# Swapping residues in an antibody Fv against an Acetobacter DUF3850 protein

Target, a DUF3850 domain-containing protein from Acetobacter: MEHPSRREGVRHKLKIKPSYFAALKRGEKTCEIRLNDRDYRVGDVLDFAPIRDDGTYTGEVATYGVSHVLKDFEGLAEGYVALSLR

Starting Fv, with heavy chain (HC) and light chain (LC) each numbered sequentially: VH: EVQLVESGPALVKPTQTLTLTCSFSGFSVSSPLLHVSWIRQPPGKALEWLALIGLGPKPGYITYSSSLKTRLTISKDTSKSQVVLTMTNMDPVDTATYYCARGYDTEDKFDIRFDLWGRGTLVTVSS VL: QPVLTQPPSASGTPGQRVTISCSGSSSNVGGSLVSWYQQVPGTAPKLLIYGSNKRPSGVPDRFSGSKSATSASLAISGLQSEDEADYYCAADDLSEDIEVVFGGGTKLTVL

Modelled complex:
Amino acid sequence: MEHPSRREGVRHKLKIKPSYFAALKRGEKTCEIRLNDRDYRVGDVLDFAPIRDDGTYTGEVATYGVSHVLKDFEGLAEGYVALSLR
Amino acid sequence: EVQLVESGPALVKPTQTLTLTCSFSGFSVSSPLLHVSWIRQPPGKALEWLALIGLGPKPGYITYSSSLKTRLTISKDTSKSQVVLTMTNMDPVDTATYYCARGYDTEDKFDIRFDLWGRGTLVTVSS
Amino acid sequence: QPVLTQPPSASGTPGQRVTISCSGSSSNVGGSLVSWYQQVPGTAPKLLIYGSNKRPSGVPDRFSGSKSATSASLAISGLQSEDEADYYCAADDLSEDIEVVFGGGTKLTVL
């Protein structure tokens, strides 16, 4: 185990459509694709806040850990990553 | 020219209601991601955010500082390119420069940034 | 009262590197992206950093931002006399509804 593991997992707050939020909570959605502008890493935590199309927050949060980061992969737009959630 | 201009009274008496207008020009307001906030700064003190309203064509979201929300009302008239703030029951401690600022957020994350500011308008609350 | 904590002052000499901290909580800096503003006395604030570490066009690359855990930092390298200003951090706070919170500001003096 190398010393870089001292980096504590970053907690990211992310917006999500309410339908995707419901799918996350049902265990149906287990992957998130996003522009990697936050340097997502395994061990980071994602707090999803459902925001309706009119911009209103529903008041709920669901939290998931990042178990894998797929990047630089054919089929992803440049700069995007696929995040496996658990 | 892209700009925001604050207007309103320079002097108000305690207990009066303050009405401030932010007039904006030079940019499109079709995006639901654009918003205008009011932010104040008492002389020699820190910035304090007051309220935010989305500029998009539909009734957008509105948020208020939780400590001041009972005194604040924010509204927009997009046909006039204006955002209006009212603040009730003014007190000398509310003496400040009041700014309006354009913000831009993203669909995916909480990424507040105020990329365009008015010059500010000083409001003095005094008997 | 400001929600985000900044040192009230900072100082340096020309050419030095200065950092300004912004301490928050998991409800704001920890989970939201941070912006920084420069305010020259008597003028409106100007956006200096957004997205925690990105510069708008026209901001020199000697200004940089970073974030770790619930704290953010603005660094100014190659300090110049015109950098003398007040600096504020800001972030969304989600502890109740969504609102914007500012730091208390840091007065930077160039000696």

All structures and binding effects here were predicted by computer, and none was measured.

## Design 1: LC G31K and L94D

LC G31, in CDR-L1, hydrogen-bonded backbone to backbone with target K13, while LC L94, in CDR-L3, leaned against the same lysine. The predicted effect of swapping both was unfavorable for binding. The model could not place the variant reliably, so its contacts were unknown. A lysine may have been too large or too positive beside target K13, but losing the leucine could also have mattered.

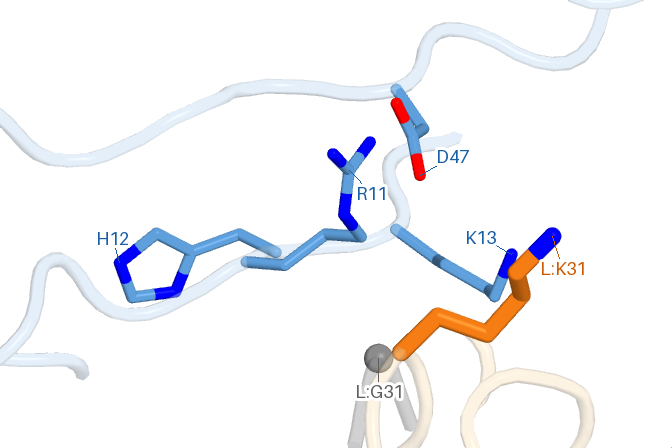
LC G31K laid onto the earlier pose near target R11, H12 and K13, with the old side chain gray, the new one orange and target residues blue. Only one of the repeated predictions is pictured each time, with dashes for its possible hydrogen bonds; the text goes by what most predictions agree on, which may be fewer bonds.

## Design 2: LC S26Y and G31E

Both swaps fell in CDR-L1, where LC S26 grazed target K13 and LC G31 bonded to its backbone. The predicted interaction lost strength against the incumbent, still the starting Fv. No dependable pose emerged. With both charges now tried at LC 31, size seemed a likelier problem than charge, although the tyrosine may have contributed.

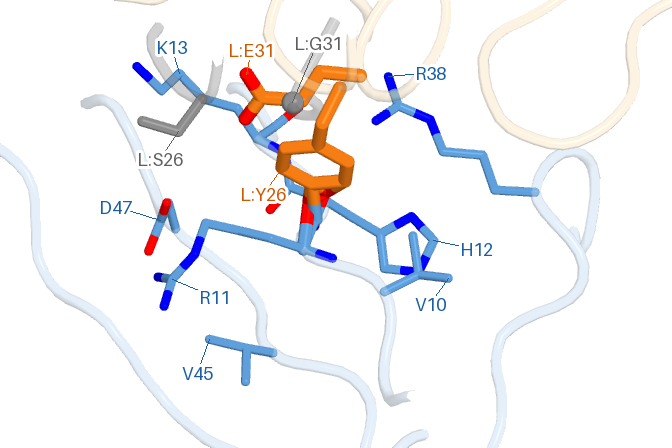
LC G31E and S26Y, with target R11, H12, K13 and R38.

## Design 3: LC G31V and L33I

Valine replaced the backbone-bonding LC G31, and isoleucine replaced LC L33, which brushed target R38. The pair was predicted to impair binding, and the pose was again uncertain. Glycine fits spaces and adopts backbone angles that other residues cannot, and either ability may have helped it reach the target strand carrying K13.

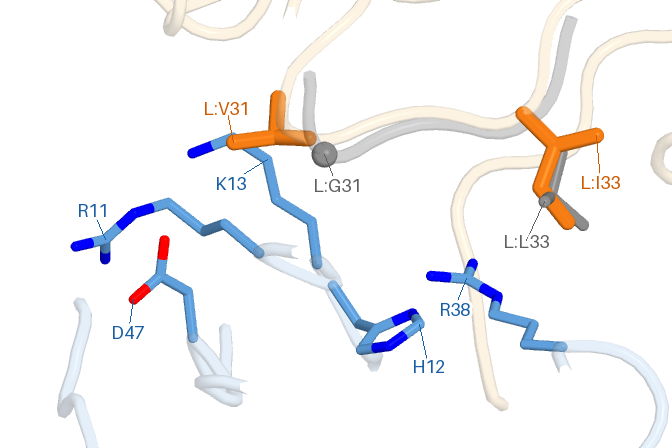
LC G31V and L33I laid onto the earlier pose, near target K13 and R38.

## Design 4: HC D108S and K109R

In CDR-H3, HC D108 paired its backbone with that of target K15 and made a backbone hydrogen bond to target R34. HC K109 formed a salt bridge with target D37 and rested against R38. The modelled variant looked like a worse binder than the incumbent. It had no trustworthy pose to explain why. One possibility was that removing an acid weakened the attraction to this basic surface.

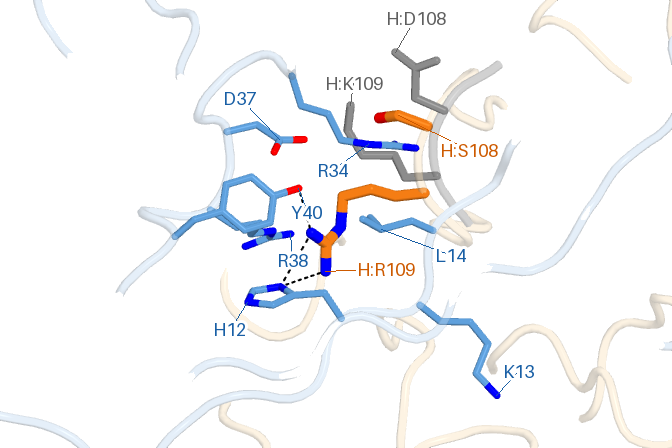
HC K109R and D108S, with target R34, D37 and R38.

## Design 5: HC K109Y and LC G30Y

Tyrosines replaced HC K109, the salt-bridge partner of target D37, and LC G30, which only skimmed target R11. The computed effect was favorable for binding, and this design became the incumbent.

HC Y109 lay against target L14, D37 and R38, hydrogen-bonded to D37 and Y40, and made a backbone hydrogen bond to K15. LC Y30 settled against target R11. Tyrosine offers a broad ring and a hydroxyl, and at HC 109 it also removed a positive charge beside target R38. These gains plausibly outweighed the lost salt bridge, though neither swap could be credited alone.

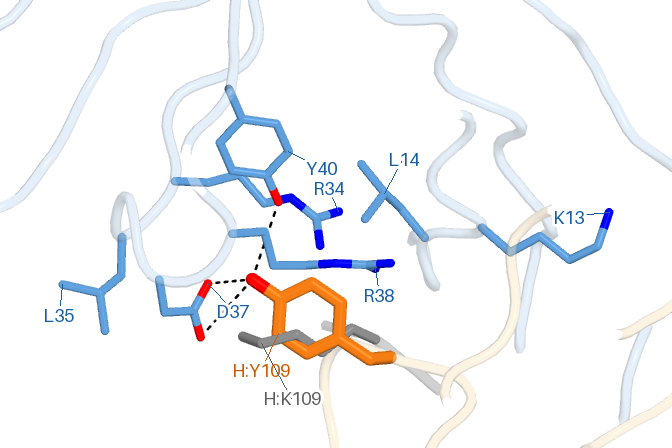
HC K109Y among target L14, D37, R38 and Y40.

## Design 6: HC Y109E and LC G31S

Glutamate replaced the new HC Y109, nestled among target L14, D37 and R38, and serine replaced LC G31 at the backbone of target K13. The predicted interaction lost much of the incumbent's strength. No reliable pose was found. Loss of the ring or crowding at the glycine site could each have been responsible.

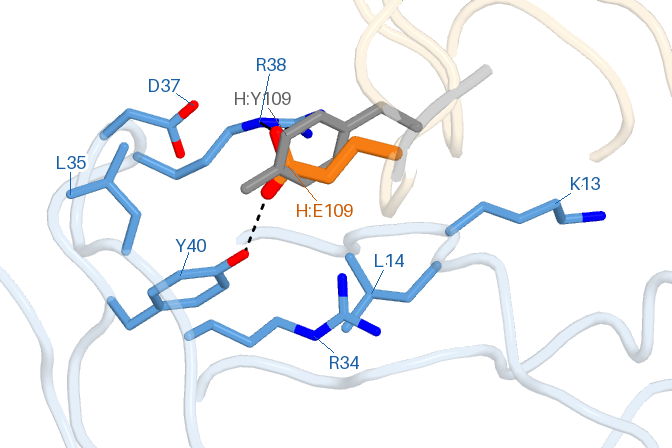
HC Y109E, with target L14, D37, R38 and Y40.

## Design 7: LC S27R and Y30M

LC S27 had slight contact with target K13, and LC Y30 rested on target R11. Swapping them was predicted to impair binding severely, and the model did not settle on a pose. An arginine may have been too bulky or too positive near these basic residues, while methionine gave up the ring that had met target R11.

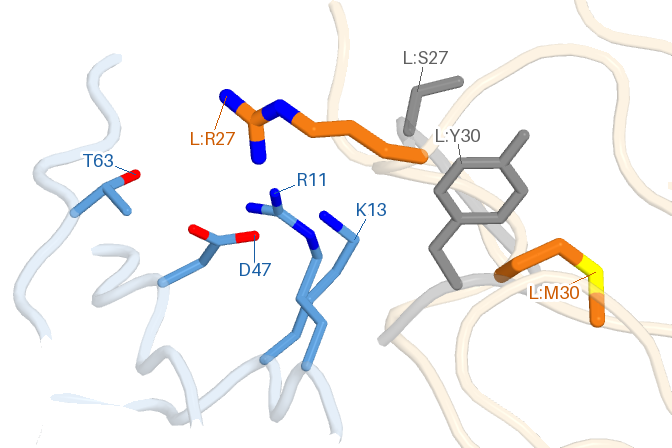
LC S27R and Y30M laid onto the earlier pose, near target R11 and K13.

## Design 8: HC Y109N and LC G31Y

This design shortened HC Y109, which hydrogen-bonded to target D37 and Y40, and put a ring at LC G31, the backbone partner of target K13. In the prediction it looked like a far worse binder than the incumbent. Its placement was unresolved. The result fitted a need for glycine at LC 31, but could not establish how asparagine alone would fare at HC 109.

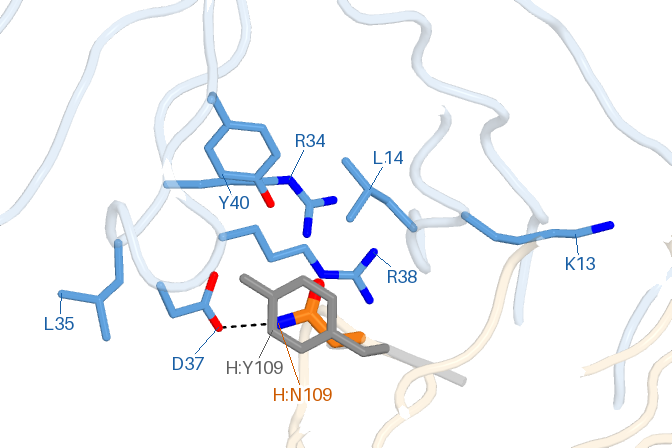
HC Y109N, with target L14, D37, R38 and Y40.

## Design 9: LC G31S and I98Y

The serine swap at LC G31, opposite target K13, now came with a change to LC I98, a CDR-L3 residue lying against target Y57. The predicted effect was strongly unfavorable for binding, with no credible pose. HC Y109 was intact this time, which added to the suspicion that even serine was too much at LC 31. The larger ring at LC 98 remained another possible cause.

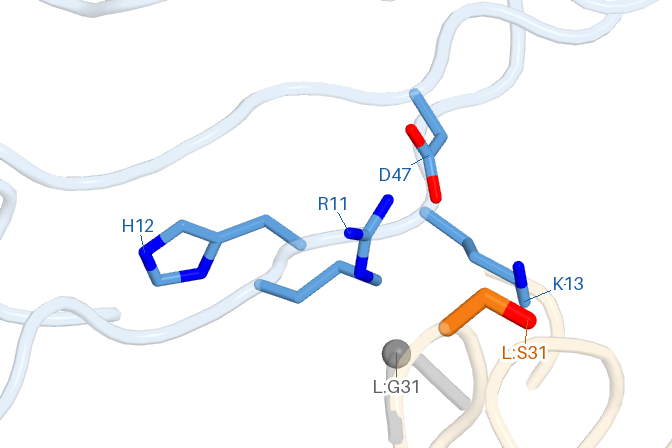
LC G31S laid onto the earlier pose, near target R11, H12 and K13.

## Design 10: HC Y61M and F110N

HC Y61, in CDR-H2, covered target G55. HC F110, in CDR-H3, sat against the target's strand residues K13, K15, A49 and I51. The modelled interaction was far weaker than the incumbent's, and the variant could not be positioned with confidence. Target A49, I51 and the carbon stems of the lysines offer a greasy patch, which a small polar asparagine would probably cover poorly. The loss of HC Y61 may have added to the cost.

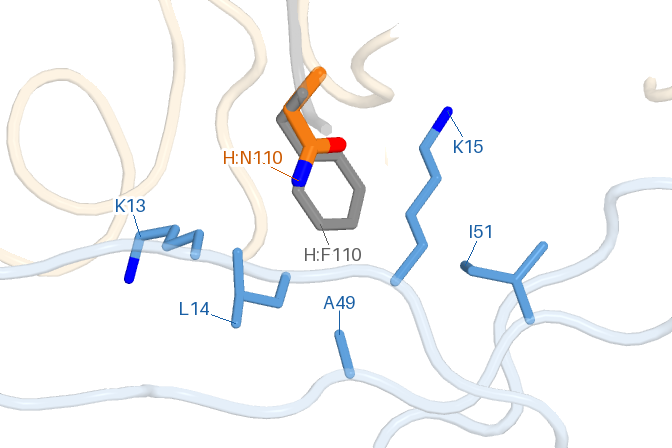
HC F110N laid onto the earlier pose, near target K13, K15, A49 and I51.

## Design 11: LC Y30D and D92V

LC Y30 leaned on target R11, whereas LC D92, in CDR-L3, had no lasting contact with the target. The pair was predicted to improve binding, and it was carried forward as the new incumbent.

LC D30 stayed against target R11, added a salt bridge to it, and made a backbone hydrogen bond to target K13. LC V92 remained out of steady contact, and HC Y109 lost its hydrogen bond to target Y40. Pairing an acid with the arginine was the most direct explanation, although the valine could have helped indirectly.

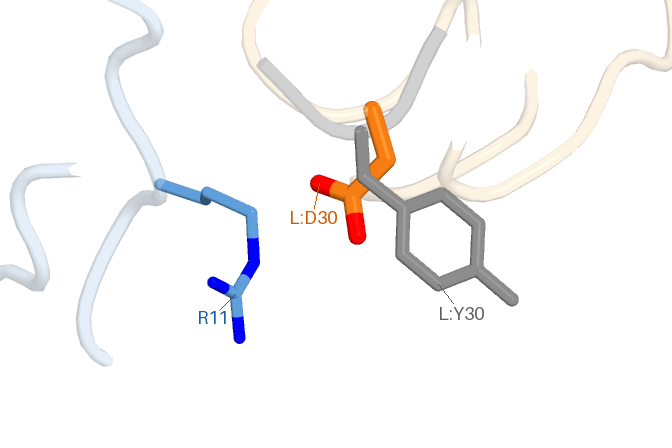
LC Y30D beside target R11.

## Design 12: HC Y109E and LC G31S

The swaps from design 6 returned on the new background. Here HC Y109 lay against target D37 and R38 and hydrogen-bonded to D37, while LC G31 made backbone hydrogen bonds to target K13 and R38. The computed variant looked like a much worse binder than the incumbent. Its pose was once more undetermined, so the salt bridge available at LC 30 apparently could not compensate.

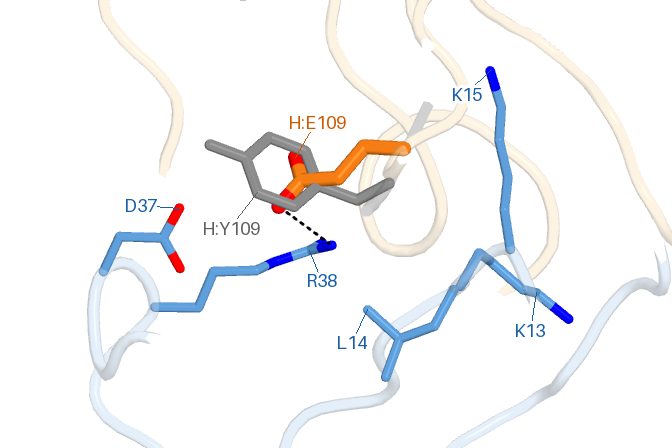
HC Y109E, with target K15, D37 and R38.

## Design 13: HC D108E and Y109D

HC D108, with its backbone bonds to target K15 and R34, was lengthened, and HC Y109, against target D37 and R38, became an acid. The predicted effect was about neutral for binding, so the incumbent stayed.

HC E108 preserved the backbone bonds. HC D109 made a backbone hydrogen bond to target K15 and a salt bridge with R38, but sat near the like charge of D37. Attraction and repulsion may have roughly cancelled. Since HC 109 could accept an acid, LC G31S became the stronger suspect in designs 6 and 12.

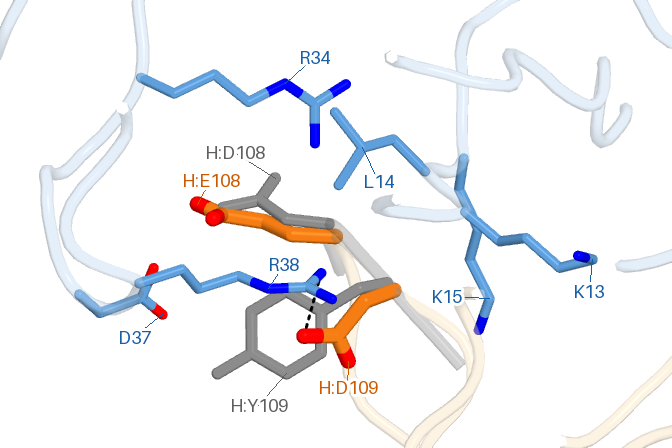
HC Y109D and D108E, with target K15, R34, D37 and R38.

## Design 14: LC S32N and E96L

LC S32, in CDR-L1, just reached target K13, and LC E96, in CDR-L3, brushed target Y57. The predicted interaction gained strength over the incumbent, and this design took its place.

LC N32 fitted against target K13, while LC L96 had no persistent target contact. Elsewhere, HC F110 lost a contact with target L14. The slightly larger asparagine may have filled space beside the lysine, though an indirect benefit from the leucine could not be excluded.

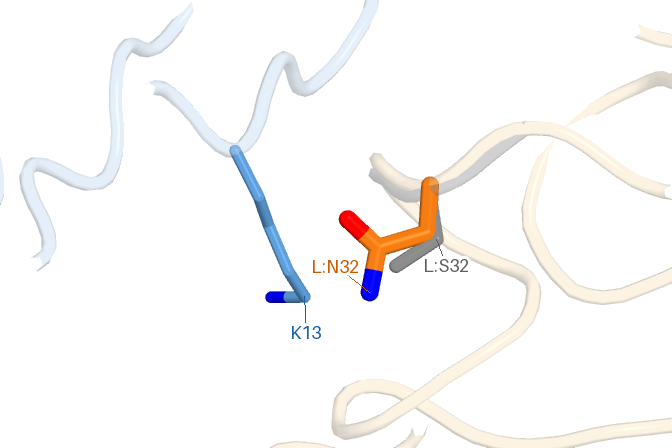
LC S32N beside target K13.

## Design 15: HC D108E and LC I98L

These conservative swaps altered HC D108, bonded through the backbone to target K15 and R34, and LC I98, resting on target Y57. They were predicted to impair binding and were dropped. Both new residues kept the old contacts, and HC Y109 even regained target L14 and its hydrogen bond to Y40. The contacts did not explain the decline.

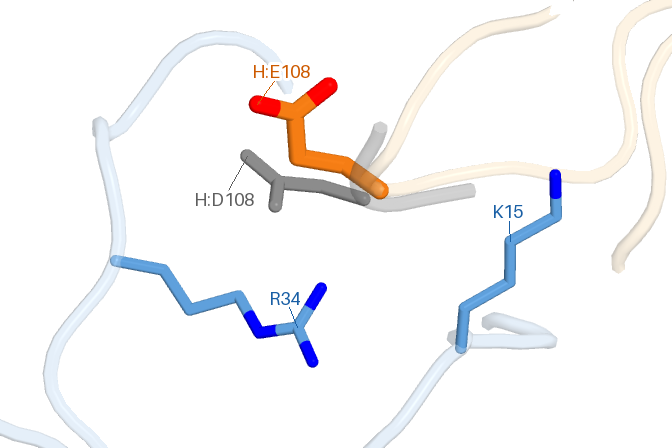
HC D108E, with target K15 and R34.

## Design 16: HC E107G and LC S27Y

HC E107, in CDR-H3, grazed target K15, as LC S27 did target K13. The modelled variant looked like a far worse binder than the incumbent.

Both new residues stayed marginal, and HC Y109 recovered target L14 and Y40. However, HC T106 lost its backbone hydrogen bond to target K15, and LC L94 slipped off target K13. A flexible glycine in one loop or a bulky ring in the other may have displaced these neighbors.

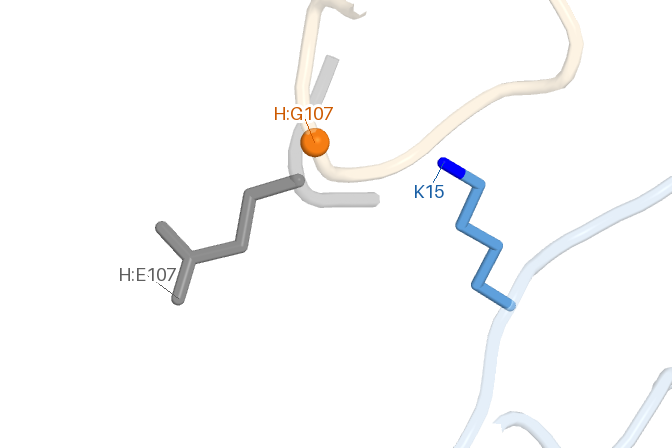
HC E107G near target K15.

## Design 17: HC P59N and T106D

HC P59, in CDR-H2, lightly touched target D54, and HC T106 made a backbone hydrogen bond to target K15. The computed effect was roughly neutral for binding, leaving the incumbent in place.

HC N59 stayed peripheral, and HC D106 kept the backbone bond, which apparently did not require threonine. HC Y109 regained target L14 and Y40, perhaps offsetting the loss of backbone bonds from HC D108 to target R34 and from LC G31 to target R38.

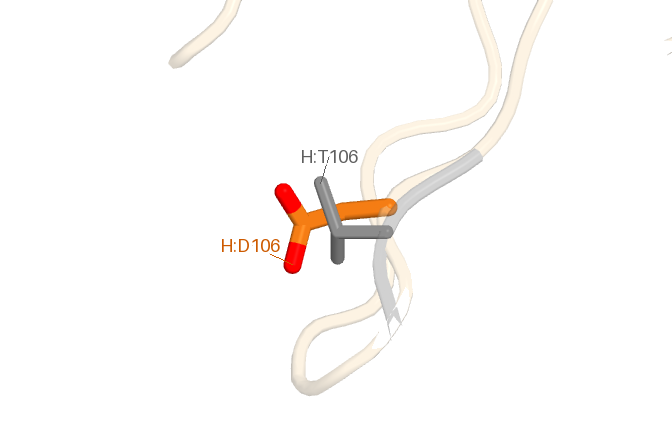
HC T106D, with no target residue close enough to be drawn.

## Design 18: LC N28T and D30P

LC N28, in CDR-L1, skimmed target K13. LC D30 held the salt bridge to target R11 and a backbone hydrogen bond to K13. The predicted interaction fell far below the incumbent's strength.

LC T28 gained a backbone hydrogen bond to target K13, and HC Y109 reached target L14, but LC P30 hardly met target R11. LC S26 and G31 lost their backbone bonds to target K13, and G31 also lost its bond to R38. Proline lacks both a charge and a backbone NH, and its rigid ring probably reshaped the loop.

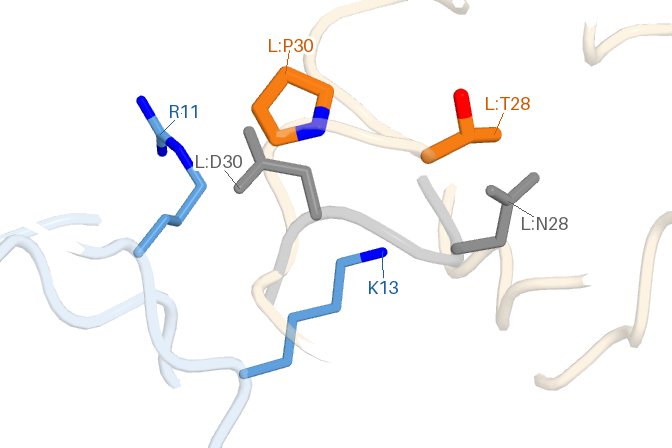
LC D30P and N28T, with target R11 and K13.

## The resulting Fv

Design 14 was the best overall, carrying HC K109Y and LC G30D, S32N, D92V and E96L. It was predicted to bind far better than the starting Fv, with a confidently modelled interface.

Its sequence: VH: EVQLVESGPALVKPTQTLTLTCSFSGFSVSSPLLHVSWIRQPPGKALEWLALIGLGPKPGYITYSSSLKTRLTISKDTSKSQVVLTMTNMDPVDTATYYCARGYDTEDYFDIRFDLWGRGTLVTVSS VL: QPVLTQPPSASGTPGQRVTISCSGSSSNVDGNLVSWYQQVPGTAPKLLIYGSNKRPSGVPDRFSGSKSATSASLAISGLQSEDEADYYCAAVDLSLDIEVVFGGGTKLTVL

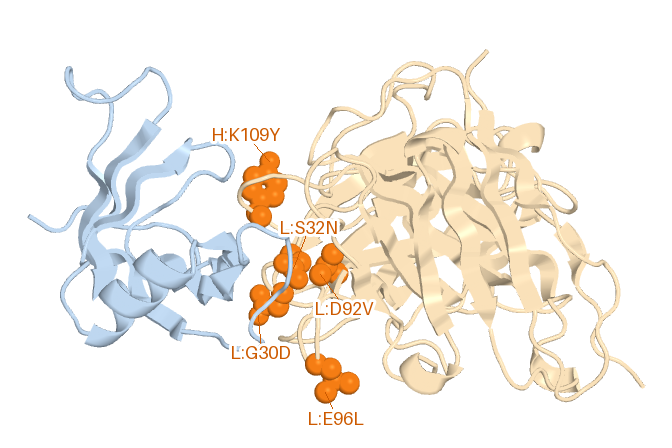
The final complex, with the target pale blue, the binder pale orange and side chains that differ from the start as orange spheres.

## What the predictions favored for this target

The interface centered on the target's basic strand from R11 to K15. The predictions favored CDR-L1 bonding to target K13 through the backbone, with glycine at LC 31, an acid at LC 30 for target R11, and asparagine at LC 32. In CDR-H3, they favored keeping the acidic HC D105 for target K15, the backbone bonds of HC T106 and D108, and a large nonpolar ring at HC 110 over target A49 and I51. Tyrosine at HC 109 suited target D37 and R38, though aspartate was tolerated. At the edges, HC Y61 covered target G55, and the aliphatic LC L94 and I98 met target Y57.

The predictions argued against any replacement tried at LC G31, bulky residues at LC 27, proline at LC 30, glycine at HC 107 and a small polar residue at HC 110. Every design changed two residues, so these preferences remained inferences from pairs of swaps.